Researcher: Our target is the flagellar protein FliT from Bacillaceae: MNRLLPIYQLTESMKLLLLQDITLNNREEIIRLFHEKMEERGKLLEAMVPPYTEEEDELGRIVVQMNQEIEKKMNRLFMDLKNEMKQVQQQKKSTTSYSNPYKNVQGLDGMFLDQKK

The starting minibinder is: SIIFIIILYRKFLKIILKVIEVLLDTPLSDEEIEKAIAKFMGEMKKLKKKIEKEAKELEKEEKKK

Computed backbone of the complex, before any changes:
Amino acid sequence: MNRLLPIYQLTESMKLLLLQDITLNNREEIIRLFHEKMEERGKLLEAMVPPYTEEEDELGRIVVQMNQEIEKKMNRLFMDLKNEMKQVQQQKKSTTSYSNPYKNVQGLDGMFLDQKK
Amino acid sequence: SIIFIIILYRKFLKIILKVIEVLLDTPLSDEEIEKAIAKFMGEMKKLKKKIEKEAKELEKEEKKK
């Protein structure tokens, strides 16, 4: 009986969720399902008490490798979301400044081609 | 132990998941989001160091065999 087997299976399903093509349409659902699997896996981990068998340690090493892959995917998603937030911030600044009356004219020659319209 | 490394990864992944969920819950101001991210990044850094330390110690134990 290997207590890591259900943990391995959940970790694999968590990895597969993040391997999907994540879009604006499915992102929130993917994260919701991932959260549920994280909670389920956490309960199984809380029930584990030493000593552990060599078979459990061996399967556990595979789980660690999958956790590293999951970490990589989640960091990428986090970075993509931060970039989205920065793009929204830049849009707010552009519309608020109105590109101003002017200023400004001398040091901005190439940047003001659109303003002459 | 390897199981302890998995437990540390659970804590680490819970924090990054929470950060992602904060970013998806868009009514927060940019300032509130940045404060939450900075707090969680500090906690993540601590856990990553602990994971690396435990992995290094496990590697040493395997070499003694």

How does it sit?

Modeller: Every structure and outcome here is a computed prediction, with no laboratory measurement behind it. The binder has two helices. The first lays I6, L13, L17 and I20 along a largely hydrophobic stretch of the target, including F34, M38, L45, V64, M74 and F78. The second reaches target F78 and M85, and adds salt bridges from binder K48 to target E71 and binder E62 to target R61.

Researcher: In the first round, how is binding affected by I3M+V22T?

Modeller: Hardly at all, by prediction. The longer methionine keeps target L4 and Y52 and reaches M48, while binder I2 loses target D57 and V64. Position 22 has no lasting contact either way. The start remains the baseline.

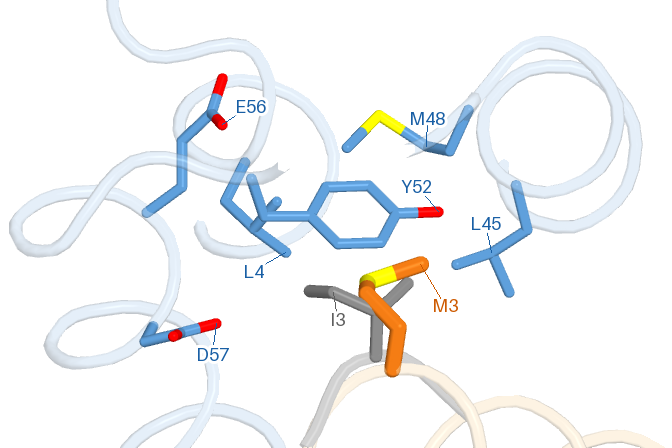
I3M near target L4, M48 and Y52, with the old side chain gray, the new one orange and target residues blue. Only one of the repeated predictions is pictured each time, with dashes for its possible hydrogen bonds; the text follows the consensus of the predictions, so the two can differ.

Researcher: Any binding penalty from F12L+L23V+T26G?

Modeller: None; the prediction is a bonus. Leucine retains the contact with target E71, the shorter valine keeps L81 but gives up F78, and loop position 26 stays clear of the target. Binder L13 gains target M74, while binder Y9 loses its hydrogen bond to E71. Smaller side chains may let the helix settle differently, but no single change can be credited. This becomes the baseline.

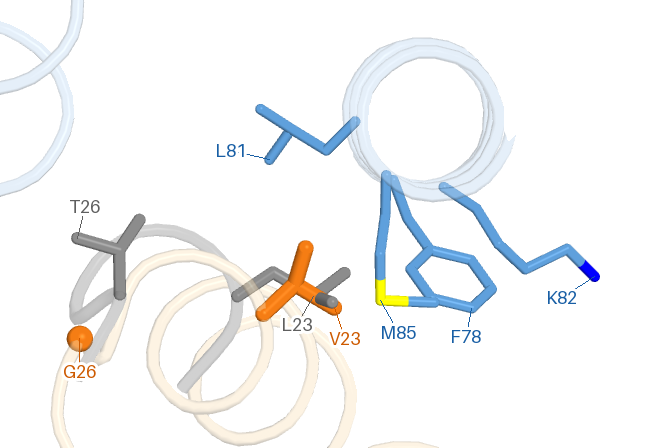
L23V and T26G, shown with target F78, L81, K82 and M85.

Researcher: Say we engineer in S1E+L17V+I37V. Gain, loss or no real change?

Modeller: A large predicted loss. Binder E1 leans more on target Y52, and V37 still meets F78. V17 keeps target F34 and H35 but trades M74 for M38, and binder L13 loses both methionines. Valine is shorter than leucine and less suited to a helix, so it may disturb the central packing. We keep the baseline.

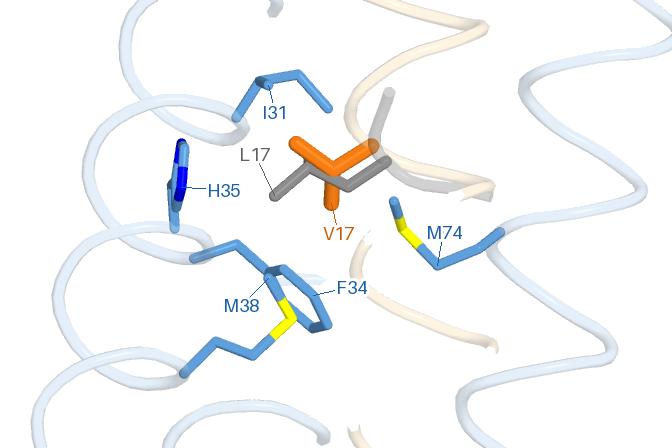
L17V among target F34, H35, M38 and M74.

Researcher: What does R10L+L12K+K48H do to binding?

Modeller: It weakens it sharply in the prediction. Binder L10 retains only target L45, losing G42 and the salt bridge to E46. Binder K12 forms a salt bridge with target E71, but H48 gives one up. Binder L13 again loses target M38 and M74, so disturbed hydrophobic packing may matter alongside the charges. None of this carries forward.

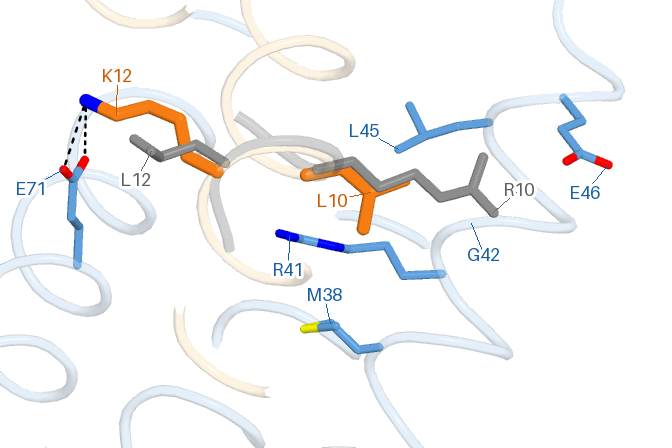
R10L and L12K, with target G42, L45, E46 and E71.

Researcher: Is there a cost to I2K+L12Y+E34S?

Modeller: Yes, a heavy predicted one. Binder K2 pairs with target D57 but leaves V64, and the bridge from binder E62 to target R61 disappears. Binder Y12 adds a hydrogen bond to target N75, while position 34 only grazes the target either way. The new polar bonds apparently fail to compensate, though the cause isn't isolated. The baseline stands.

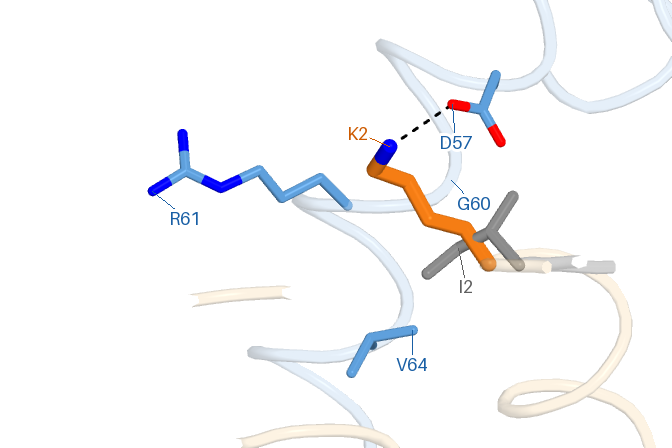
I2K beside target D57, G60, R61 and V64.

Researcher: Suppose we make R10Y+V19I+D30A. Better, worse or level?

Modeller: Level, as modelled. The tyrosine ring lies against target M38, G42 and L45, without the old bridge to E46. Binder I19 keeps target F78, and A30 lets go of Q89. That salt bridge therefore looks replaceable, perhaps by the added packing. The baseline is unchanged.

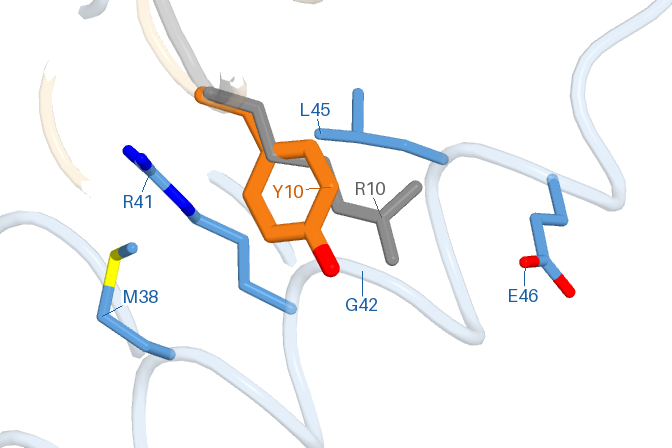
R10Y with target M38, G42, L45 and E46.

Researcher: How does binding respond to L13P+I16L+I37V?

Modeller: Very negatively in the prediction, and the binder can no longer be placed reliably, so new contacts are unknown. Previously, binder L13 touched target M38, I70, E71 and M74, I16 touched M74, and I37 touched F78. Proline is the likely culprit, since it lacks the backbone NH that a helix needs for hydrogen bonding. We stay with the baseline.

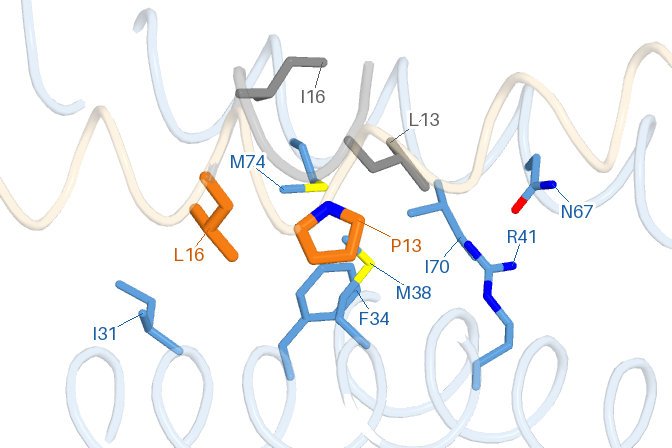
L13P and I16L laid onto the earlier design's pose, near target M38, I70 and M74.

Researcher: Does R10Q+V19M carry a penalty?

Modeller: No, predicted binding improves. Glutamine gives up the bridge to target E46, but hydrogen-bonds to R41 and the backbone of M38 while resting against M38 and L45. A neutral amide plausibly suits a spot beside the target's positive R41. Methionine keeps target F78, as valine did, and may share the credit. Both changes enter the baseline.

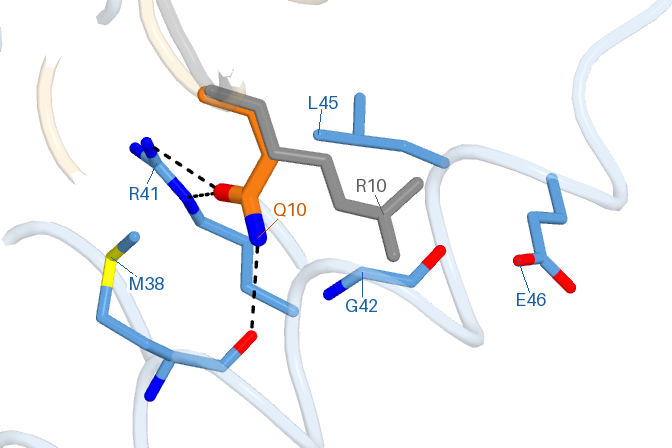
R10Q with target M38, R41, L45 and E46.

Researcher: With K14R+E62R, do we gain, lose or stay put?

Modeller: We stay put, by prediction. Binder R14 swaps contact with target M38 for a salt bridge to E39. Binder R62 turns the attraction to target R61 into a meeting of like charges. The effects may cancel, or both may be minor. The baseline holds.

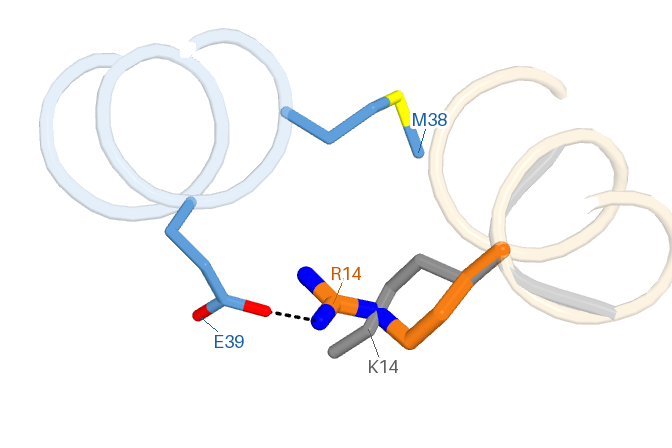
K14R beside target M38 and E39.

Researcher: How is binding affected by Y9N+V23I+L24F?

Modeller: It isn't, really, in the model. Asparagine hydrogen-bonds to target N67 but no longer reaches Q68. Binder I23 adds target F78, and F24 extends beyond L81 to R27, E28 and I31. This end of the helix seems to accept bulk without rewarding it, so we keep the baseline.

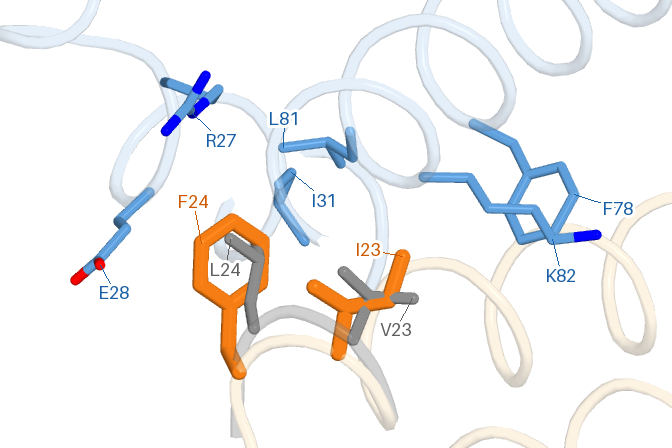
L24F and V23I near target R27, E28, I31, F78 and L81.

Researcher: Any penalty from I37V+L47T+E62R?

Modeller: None predicted, and no bonus either. Binder V37 keeps target F78, position 47 stays off the interface, and R62 loses the bridge to target R61. That bridge looks dispensable. Tolerance of I37V here also suggests its companions drove the earlier losses. The baseline remains.

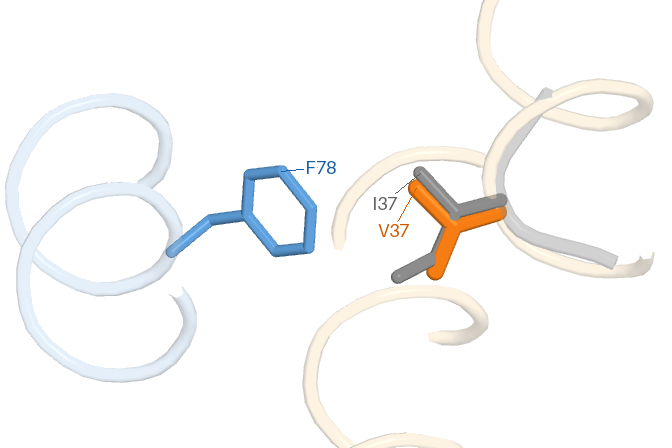
I37V beside target F78.

Researcher: Say we introduce I16V+V23I+L24R. Gain, loss or neither?

Modeller: Neither, as computed. Binder V16 keeps target M74, and I23 spreads onto F78, K82 and M85. Binder R24 leaves target L81 for I31 and a salt bridge with E28. Meanwhile, binder I20 loses target M74 and binder D30 loses its bridge to K92, which may offset the additions. Nothing is adopted.

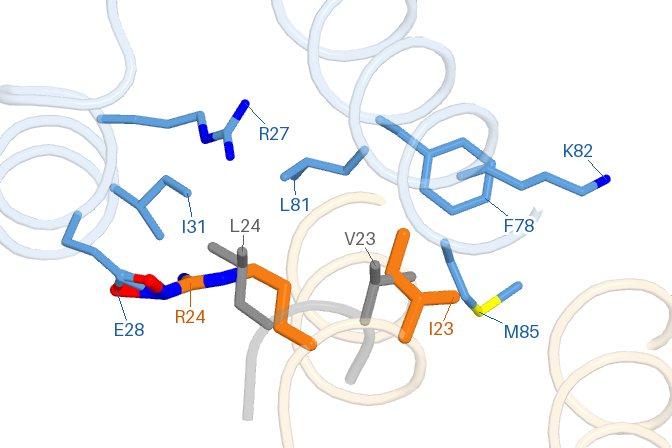
V23I and L24R with target E28, I31, F78, L81, K82 and M85.

Researcher: What happens to binding with I5V+E32Q?

Modeller: Very little is predicted to happen. Valine still reaches target V64, so isoleucine's extra carbon seems unnecessary. Binder position 32 has no persistent target contact, charged or neutral. The baseline stays.

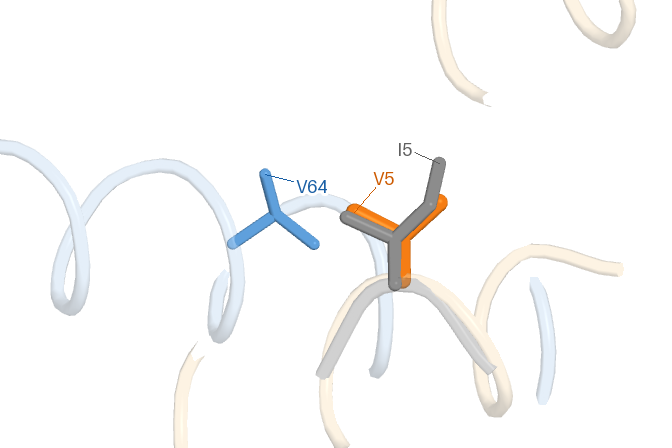
I5V beside target V64.

Researcher: Do we pay anything for I20H+D30K?

Modeller: Predicted binding shows neither cost nor benefit. Histidine keeps target I31, M74, L77 and F78, loses L81, and hydrogen-bonds to the backbone of M74. That bond may help a polar ring fit these hydrophobic surroundings. Binder K30 still hydrogen-bonds to target Q89 but loses the bridge to K92. The baseline is retained.

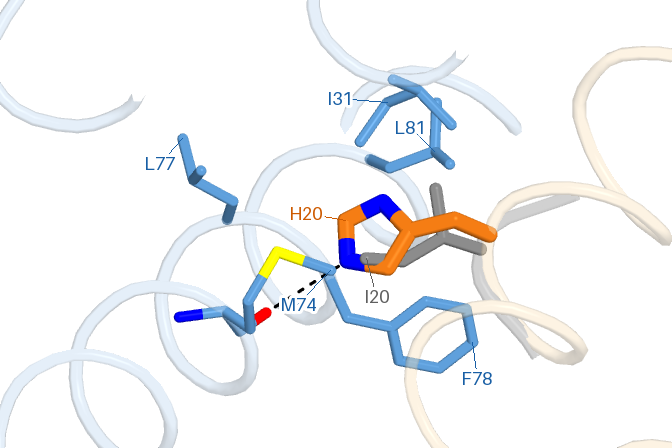
I20H among target I31, M74, L77, F78 and L81.

Researcher: Suppose we build I6Y+L17F. Up, down or unchanged?

Modeller: Far down, in the prediction. Binder Y6 loses target G60 but reaches the target's I7 and hydrogen-bonds to T11. Binder F17 adds target I31 and M38. However, binder I5 loses target V64, and binder E21 loses its hydrogen bond to H35. One or both rings may be too bulky for the helix to sit as before. We keep the baseline.

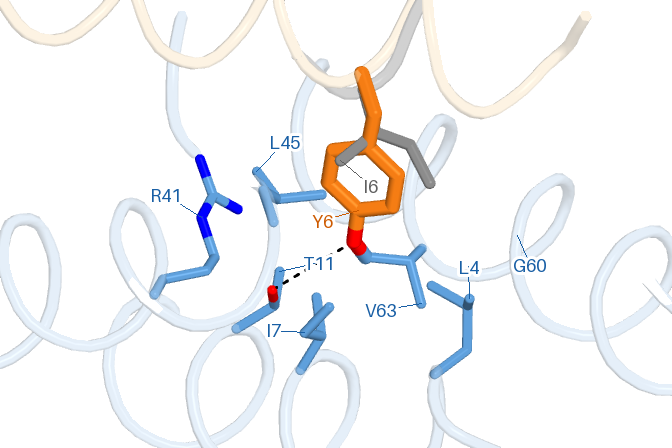
I6Y among target I7, T11, L45, G60 and V63.

Researcher: How does I3V+Y9W+V23H affect binding?

Modeller: Not appreciably, as modelled. Binder V3 loses target L4. Tryptophan keeps target N67 and Q68 and adds V64 and E71, while binder H23 extends beyond L81 to F78, K82 and M85. Binder I5 and L12 lose their contacts, so the rings may just redistribute the packing. The baseline stands.

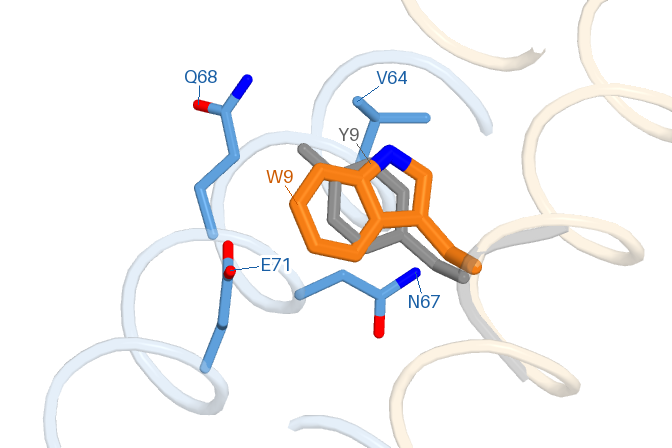
Y9W against target V64, N67, Q68 and E71.

Researcher: Which design comes out best?

Modeller: The one carrying R10Q+F12L+V19M+L23V+T26G, predicted with a confident interface to bind far better than the start: SIIFIIILYQKLLKIILKMIEVVLDGPLSDEEIEKAIAKFMGEMKKLKKKIEKEAKELEKEEKKK

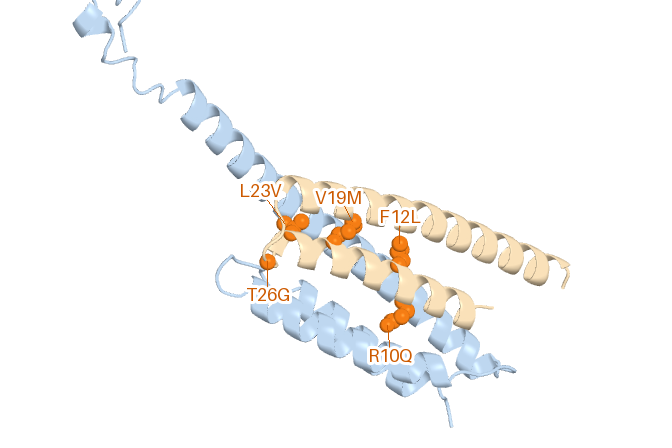
The final complex, with the target pale blue, the binder pale orange and side chains that differ from the start as orange spheres.

Researcher: So what does this target want from a binder?

Modeller: The predictions favor an unbroken helix with medium-sized aliphatic side chains at its core: binder I6 against target L45, G60, V63 and V64, L13 against M38 and I70, and L17 against F34, H35 and M74. Binder I20 continues that strip toward target L77 and F78, though histidine is tolerated there.

Alongside the core, they favor glutamine at binder position 10, bonding to target R41 and the M38 backbone, leucine at 12 by target E71, and methionine at 19 against F78. Binder positions 9, 23 and 24 accept varied side chains, and the salt bridges from 30 and 62 appear optional.

They argue against proline at 13, tyrosine at 6, valine or phenylalanine at 17, and lysine or tyrosine at 12, though each appears only alongside other changes. Extra contacts or salt bridges are no guarantee of better predicted binding; preserving the central fit seems to matter more.